# A nanobody against the basic helices of bS20

An arginine held by two acidic binder side chains at once stood out in the starting model of this complex. It belongs to the target, small ribosomal subunit protein bS20, and lies on a helical surface where lysines and arginines surround a small hydrophobic patch.

Target: MATHRSAEKRDRQNKKRRARNAAVKSQTKTEIKKVLAAVESKDGESSERALKAAVRVIKKAASKGVYHKNNASRKVSRLTRKVAALKKA

Starting nanobody: QVQLVESGGGSVQAGGSLRLSCAASGKTSDVEVFGWFRQAPGKEREGVAALLVDFGITYYADSVKGRFTVSLDNAKNTVYLQMNSLKPEDTALYYCAASDDLIFTVTSPSDGYYWGQGTQVTVSA

Structure prediction before any mutation:
């Protein structure tokens, strides 16, 4: 039946999409954790390097539809402010 | 202001499980971090788990990794701590905490935390 086959195709594509999104989210979280660890260690240079990497990954994840653009912008803004606060301290 | 009310504590045998709940009210949209802390008699308060709301990132103390899971139900503004494979060493008064500032250490209290009154967890050998 066509409905049965369409449901199976849709299910396979949904599983593949979920797996890809999970991997992208996991990579994004890893880069964010690196920023937060560097800030906690009060290492300004490592914090800036980690921030650049995290921003790139967050924006790429948003372009892939893993995060809404507004969510990605908020993540970037909050991380940027935290690194900036470290440099002024 | 954020108000926090913990529930779900109790007594359990070693190896058992409990789920703690923390209902948040007030200016909860400003909360960036939820944390769980605990204090055993005669010991200093220690961090157990934290959840960074906007990032979906969780942190755990080494002593609870793999056994405890922190989660958030945004619709209910309720934070949970699922505690599995409980040990007598987990006996403590457990506190929910929240902050409107991003806090990077899971094990250290911060001046920016709002605190609940605590819920007792007792694990029998």
């Amino acid at each position: 039946m066509a409905t049965h086959r369409s449901a199976e195709k849709r299910d396979r594509q949904n599983k593949k999409r979920r797996a890809r999104n999970a991997a992208v989210k996991s990579q994004t979280k890893t880069e964010i954790k690196k920023v937060l660890a560097a800030v906690e260690s009060k290492d300004g240079e490592s914090s800036e390097r980690a921030l650049k990497a995290a921003v790139r990954v967050i924006k790429k994840a948003a372009s892939k539809g893993v995060y809404h653009k507004n969510n990605a912008s908020r993540k970037v803004s909050r991380l940027t402010r935290k690194v900036a606060a470290l440099k002024k301290a | 202001q954020v108000q926090l009310v913990e529930s779900g504590g109790g007594s359990v045998q070693a190896g058992g499980s409990l789920r703690l709940s923390c209902a948040a009210s007030g200016k909860t949209s400003d909360v960036e971090v939820f944390g769980w802390f605990r204090q055993a008699p005669g010991k200093e308060r220690e961090g157990v788990a934290a959840l960074l709301v906007d990032f979906g990132i969780t942190y755990y103390a080494d002593s609870v990794k793999g056994r405890f899971t922190v989660s958030l139900d945004n619709a209910k503004n309720t934070v949970y701590l699922q505690m599995n494979s409980l040990k007598p060493e987990d006996t403590a008064l457990y506190y929910c905490a929240a902050s409107d500032d991003l806090i990077f250490t899971v094990t250290s209290p911060s001046d920016g935390y709002y605190w609940g009154q605590g819920t007792q967890v007792t694990v029998s050998a």

Numbering runs sequentially along each chain rather than by an antibody scheme. All structures and effects came from computational prediction, and none was measured.

That arginine, Arg78, paired with the binder's Glu32 in CDR1 and Asp54 in CDR2. The binder's Phe55 and Ile57 supplied hydrophobic packing, while CDR3 reached the target's Lys82. Each variant was compared with the reference, the best design up to that point.

## Glu32 to Gln, Tyr59 to Ile

The binder's Glu32 formed a salt bridge with the target's Arg78, and Tyr59 in CDR2 grazed Lys33 and Leu36. Replacing both was computed to be unfavorable, and no reliable pose emerged. Glutamine lacks the charge for a salt bridge, a plausible cost, though the tyrosine substitution may also have contributed.

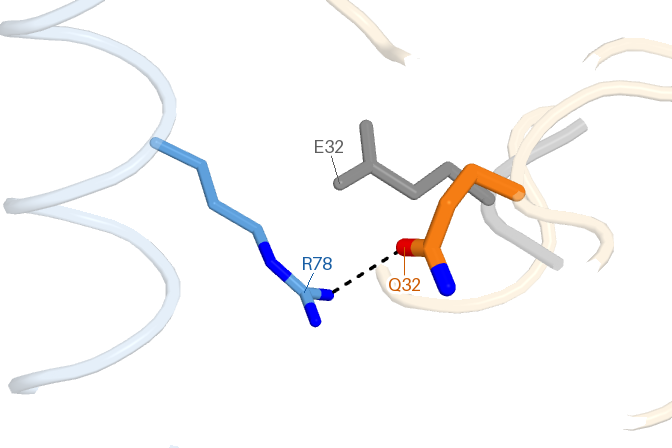
Glu32 to Gln beside Arg78, with the old side chain gray, the new one orange and the target blue. In every panel, a dashed line is a polar contact in that particular model; only those that persist from model to model count as bonds in the text.

## Asp54 to Glu, Tyr59 to His, Thr105 to Ser

The binder's Asp54 bridged the target's Arg74 and Arg78 and made a backbone hydrogen bond to Lys75. Tyr59 lightly touched Lys33 and Leu36, as Thr105 in CDR3 did Glu40. The variant was predicted to diminish binding, and its placement was uncertain. Glutamate keeps the charge but may be too long to fit between the arginines.

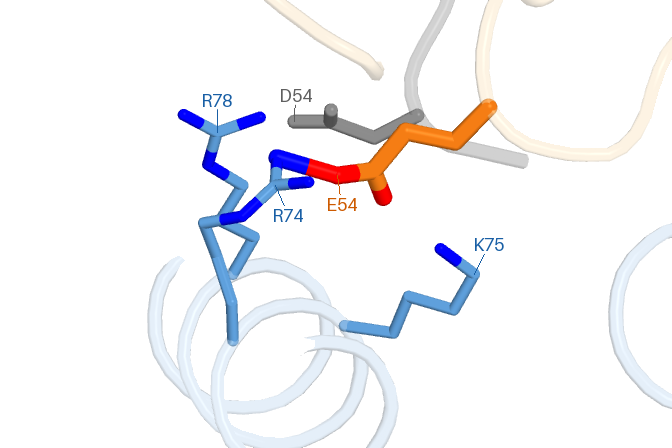
Asp54 to Glu near Arg74, Lys75 and Arg78.

## Asp54 to Asn, Asp101 to Thr, Leu102 to Ile

Besides the arginine-bound Asp54, this variant altered two CDR3 residues that met the target's Lys82: Asp101 by a salt bridge and Leu102 by packing. The combination was predicted to be harmful and gave no dependable pose. Removing two negative charges probably suited this basic surface poorly.

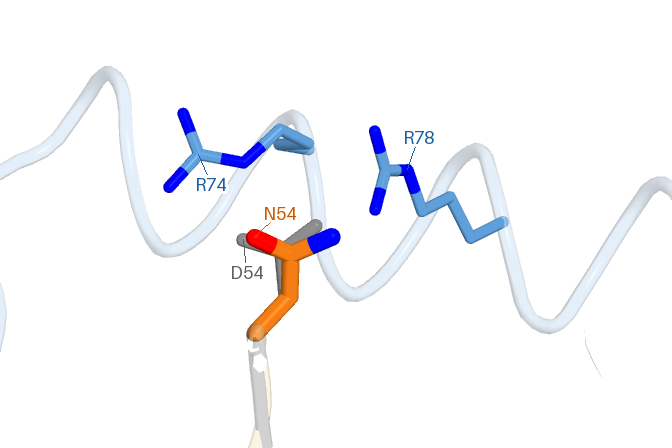
Asp54 to Asn near Arg74 and Arg78, with the variant laid onto the earlier pose.

## Asp54 to Ser, Gly56 to Tyr, Leu102 to His

The binder's Asp54 held the two arginines, Gly56 in CDR2 made a backbone hydrogen bond to the target's Lys29, and Leu102 lay against Lys82. These substitutions were computed to be unfavorable, leaving the docking unresolved. Every replacement of Asp54 had now fared worse, suggesting that both its length and charge mattered, although none was tested alone.

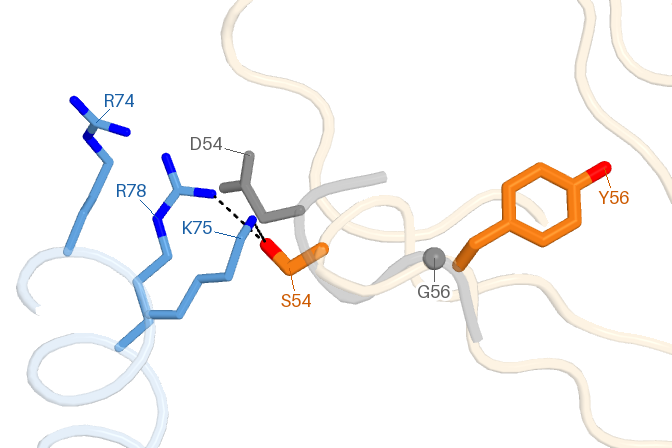
Asp54 to Ser and Gly56 to Tyr, shown with Arg74, Lys75 and Arg78.

## Gly56 to Glu, Thr105 to His

The binder's Gly56 met the target's Lys29 through a backbone hydrogen bond, and Thr105 only brushed Glu40. This pair was predicted to boost binding and became the reference. Glu56 kept the hydrogen bond, and His105 packed against Glu40. An acid near lysines and a larger polar side chain near glutamate both made chemical sense, but their shares could not be separated.

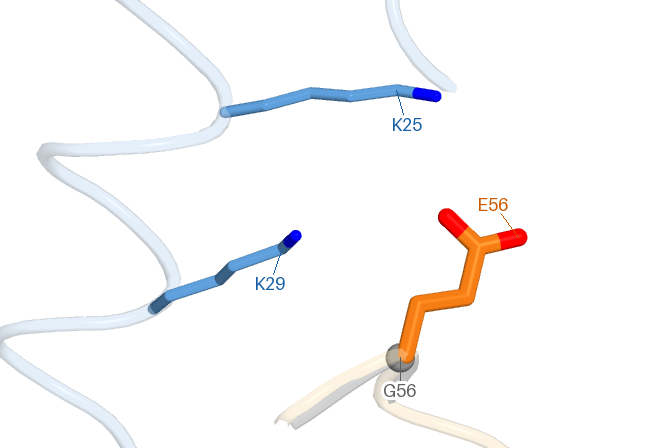
Gly56 to Glu near Lys25 and Lys29.

## Glu32 to Asp, Phe55 to Gln, Asp101 to Tyr

The binder's Phe55 rested on the target's Ile32, Lys75 and Leu79, while Glu32 and Asp101 paired with Arg78 and Lys82, respectively. Changing all three was predicted to be very harmful, with no trustworthy pose. A polar amide probably covered the hydrophobic patch badly, and both salt bridges were put at risk too.

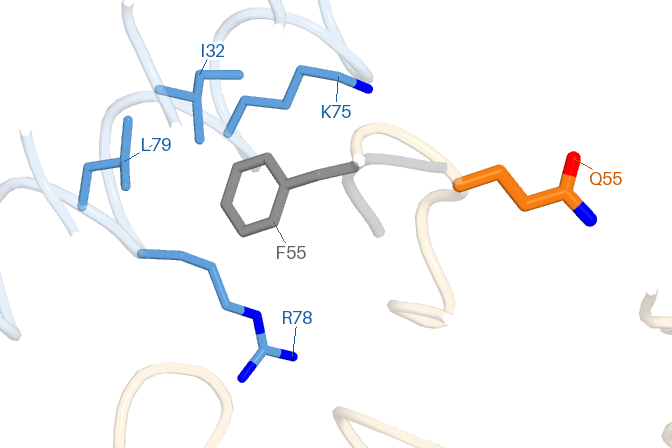
Phe55 to Gln among Ile32, Lys75, Arg78 and Leu79, with the variant laid onto the earlier pose.

## Ile57 to Val, His105 to Phe

The binder's Ile57 packed against the target's Lys29, Ile32 and Lys33, and His105 against Glu40. Predicted binding diminished sharply, and the nanobody could not be placed with confidence. Phenylalanine offers a carboxylate no hydrogen-bonding partner and valine is smaller than isoleucine, but this variant could not show which mattered.

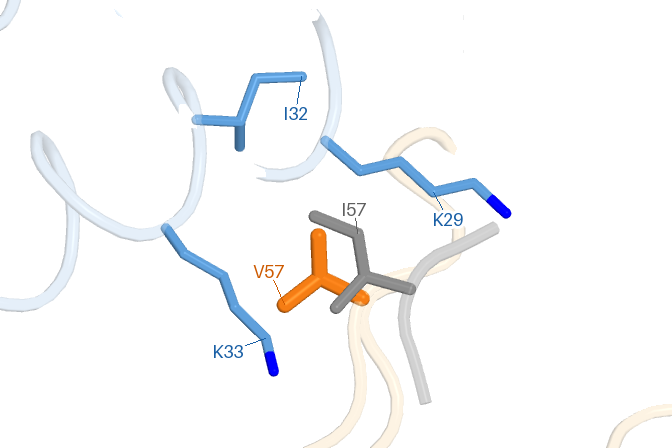
Ile57 to Val beside Lys29, Ile32 and Lys33.

## Ile57 to Phe, Thr58 to Arg, Tyr59 to Phe

In this CDR2 stretch, Ile57 sat on the target's Lys29, Ile32 and Lys33, while Thr58 and Tyr59 skimmed Lys33, the latter also Leu36. The result was computed to be strongly unfavorable and lacked a credible pose. Crowding at position 57, a positive charge beside lysine and the lost hydroxyl were all possible causes.

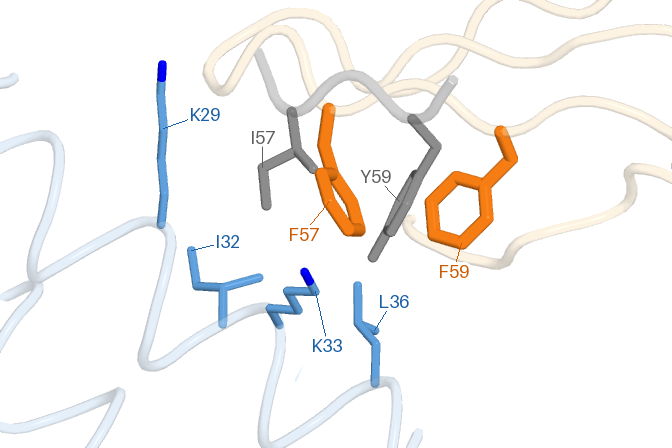
Ile57 to Phe and Tyr59 to Phe near Lys29, Ile32, Lys33 and Leu36.

## Val53 to Pro, Phe104 to Gly

Neither the binder's Val53 in CDR2 nor Phe104 in CDR3 touched the target consistently. Substituting them was predicted to be helpful, and the variant became the reference. Pro53 still made no steady contact, and Gly104 just reached the target's Leu36. These contacts explained little; proline may have stiffened CDR2, or glycine let CDR3 settle differently.

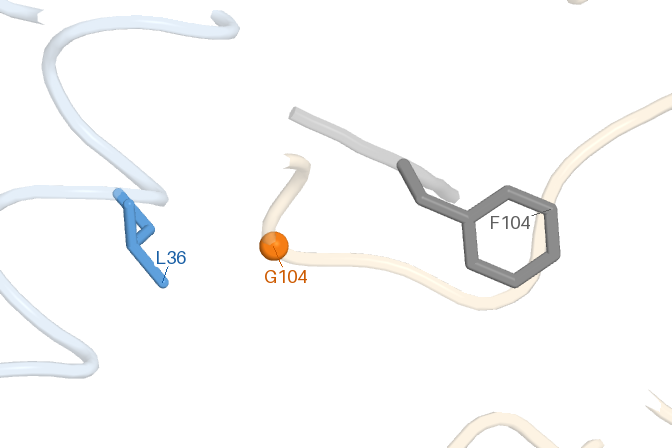
Phe104 to Gly near Leu36, with the old binder laid onto the new pose.

## Ile57 to Val, Ser99 to Val, Ile103 to Arg

The binder's Ile57 covered the target's Lys29, Ile32 and Lys33. In CDR3, Ser99 had no steady contact and Ile103 grazed Leu36. The variant was predicted to diminish binding greatly. Val57 lost Ile32, and neither Val99 nor Arg103 engaged the target. The binder's Glu32 switched from Arg78 to Lys82, Asp101 lost its salt bridge, and Phe55 gained Leu36 and Arg78. With such mixed changes, the cause stayed unclear.

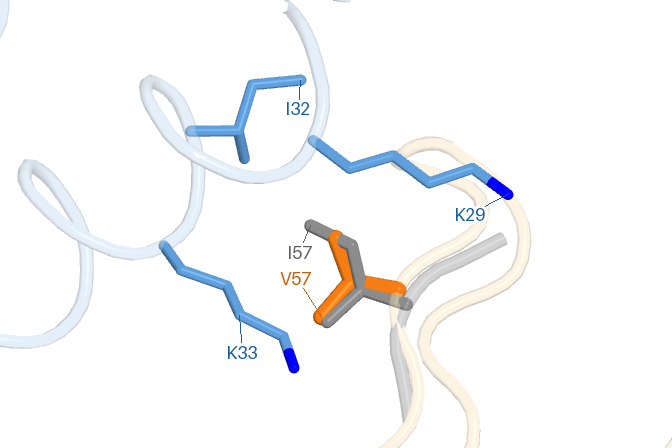
Ile57 to Val with Lys29, Ile32 and Lys33.

## Leu52 to Asp, Leu102 to Asp

The binder's Leu52 in CDR2 lightly touched the target's Leu36. Leu102 by now packed on that same leucine and made a backbone hydrogen bond to Lys82. The two aspartates were computed to be highly unfavorable, and no reliable pose was found. Even on a basic target, charges probably cost too much beside a hydrophobic side chain.

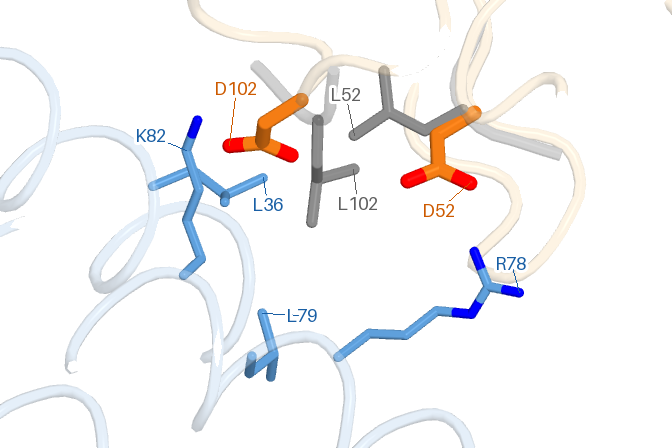
Leu102 to Asp and Leu52 to Asp near Leu36, Arg78, Leu79 and Lys82, with the variant laid onto the earlier pose.

## Glu56 to Ile, Asp101 to Glu

The binder's Glu56 made a backbone hydrogen bond to the target's Lys29, and Asp101 paired with Lys82. This variant was predicted to be very harmful. Both interactions survived, so contacts did not account for the drop. Losing an acid near the lysines was one possibility.

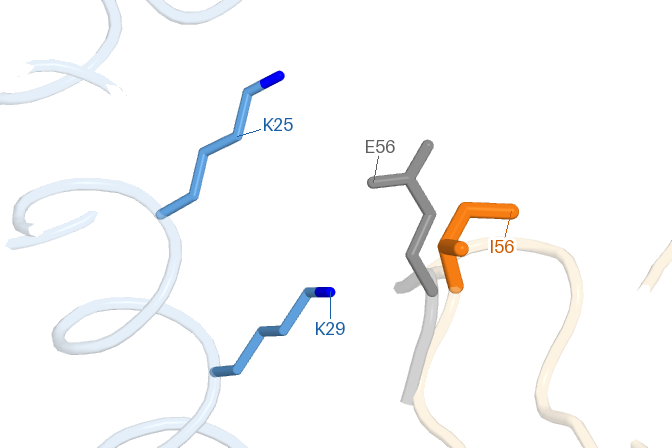
Glu56 to Ile near Lys25 and Lys29.

## Asp30 to Ser, Ile103 to Pro, Ser110 to Asp

The binder's Asp30 in CDR1 and Ser110 in CDR3 had no steady contacts, and Ile103 only brushed the target's Leu36. The model predicted diminished binding. None of the new residues engaged the target, so any effect was probably indirect, perhaps through proline reshaping CDR3.

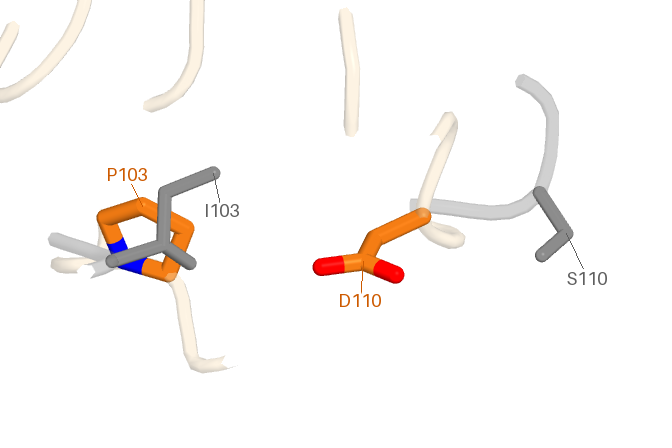
Ile103 to Pro and Ser110 to Asp, with no target residue close enough to draw.

## Leu52 to Met, Tyr59 to Phe

The binder's Leu52 grazed the target's Leu36, while Tyr59 now packed against Lys33. The pair was computed to be strongly unfavorable. Met52 packed on Leu36 and Ile103 gained Lys82, but Phe59 lost steady contact. The tyrosine hydroxyl may have helped hold the ring by Lys33, though methionine could also have been responsible.

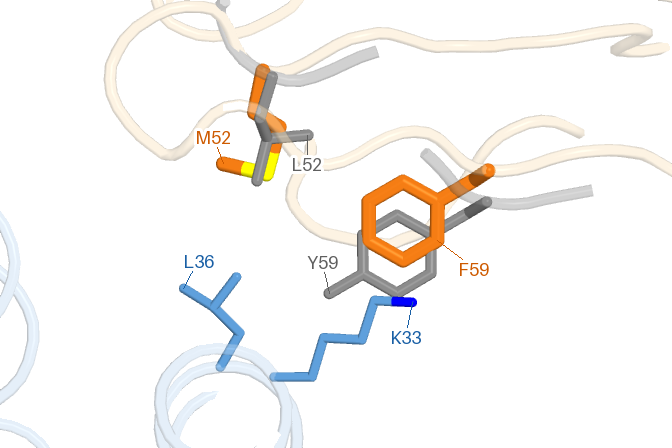
Tyr59 to Phe and Leu52 to Met near Lys33 and Leu36.

## Glu56 to Gly, Gly104 to Ser

The binder's Glu56 had its backbone hydrogen bond to the target's Lys29, and Gly104 lay at the edge of Leu36. These substitutions were predicted to diminish binding substantially. Yet Gly56 kept that bond, Ser104 hydrogen-bonded to Glu40, and the binder's Glu32 gained a salt bridge to Arg81. Added contacts could not explain the loss. Both variants that removed Glu56 fared much worse, hinting that its charge mattered.

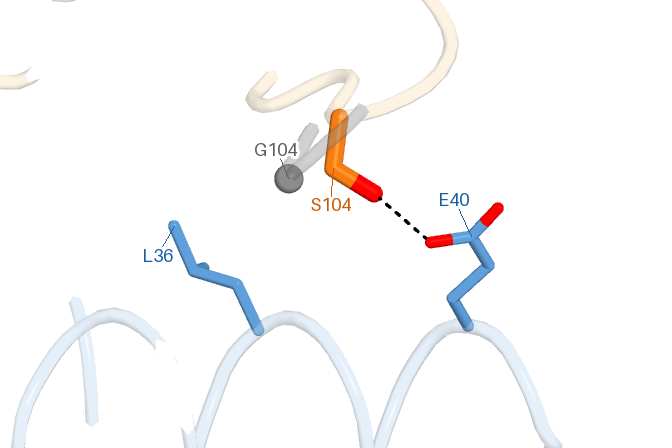
Gly104 to Ser near Leu36 and Glu40.

## Ile57 to Val, Ile103 to Arg, Val106 to Pro

The binder's Ile57 packed on the target's Lys29, Ile32 and Lys33, Ile103 skimmed Leu36, and Val106 in CDR3 made no steady contact. This combination was computed to be favorable and became the reference. Val57 kept all three partners, while Arg103 and Pro106 had none. Phe55 spread onto Leu36 and Arg78, and the binder's Glu32 moved from Arg78 to Lys82. Asp101 lost its salt bridge, and His105 lost a hydrogen bond to Glu40.

Much the same rearrangement had accompanied Val57 and Arg103 in the far poorer variant with Ser99 to Val. The difference therefore lay in keeping Ser99, adding Pro106, or both, probably acting through loop shape.

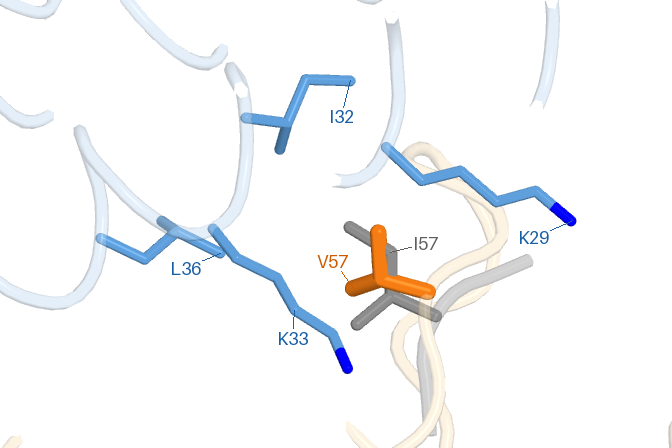
Ile57 to Val beside Lys29, Ile32, Lys33 and Leu36.

## Thr58 to Tyr, His105 to Asn

The binder's Thr58 made a backbone hydrogen bond to the target's Lys33, and His105 both packed on Glu40 and made a backbone hydrogen bond to it. The change was predicted to be markedly harmful. Tyr58 kept its bond, but Asn105 retained only the packing. The binder's Glu32 returned from Lys82 to Arg78, Asp101 regained Lys82, and Leu102 packed on Leu36. Meanwhile Asp54 stopped packing on Arg74 and Phe55 left Leu36. Restored salt bridges apparently did not offset the looser fit.

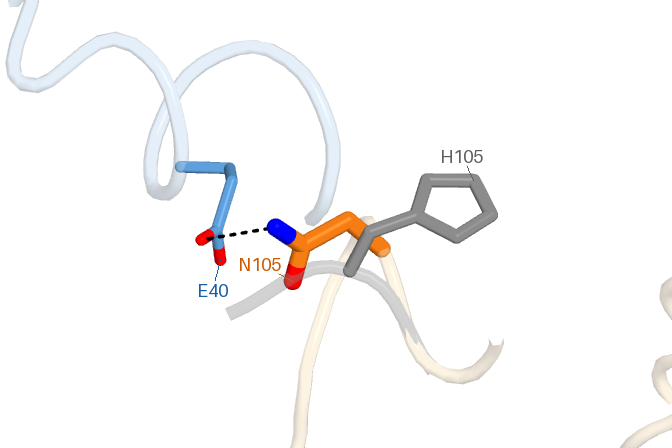
His105 to Asn beside Glu40.

## What the predictions favor on bS20

The best design carried Pro53, Glu56, Val57, Arg103, Gly104, His105 and Pro106. It was computed to be far more favorable than the start, with a confidently modelled interface.

Final nanobody: QVQLVESGGGSVQAGGSLRLSCAASGKTSDVEVFGWFRQAPGKEREGVAALLPDFEVTYYADSVKGRFTVSLDNAKNTVYLQMNSLKPEDTALYYCAASDDLRGHPTSPSDGYYWGQGTQVTVSA

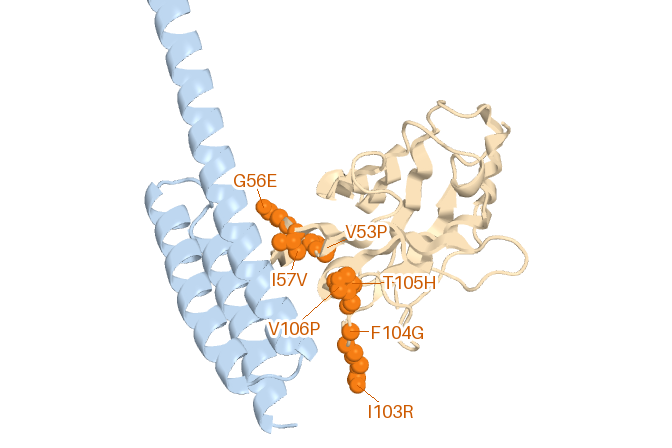
The final complex, with the target pale blue, the binder pale orange and the side chains that differ from the start as orange spheres.

Because substitutions always came in groups, preferences at single positions remained inferences. The predictions favored an interface carried by CDR2. There, a short acid at binder position 54 bridged the target's Arg74 and Arg78, and the aromatic Phe55 covered Ile32, Leu36, Leu79 and the side chains of Lys75 and Arg78. Glu56 made a backbone hydrogen bond to Lys29 and, in the final model, a salt bridge to Lys75. A compact aliphatic residue at 57 fitted against Lys29, Ile32 and Lys33, with Thr58 and Tyr59 also holding Lys33. Outside CDR2, the favored design placed the binder's Glu32 against Lys82 and His105 against Glu40.

The predictions argued against removing the acids at binder positions 32, 54 and 56, making position 55 polar, putting charges beside the target's Leu36, or replacing Tyr59 or His105. They favored acids aimed at particular basic residues around a well-covered hydrophobic patch, and extra contacts alone did not ensure better predicted binding.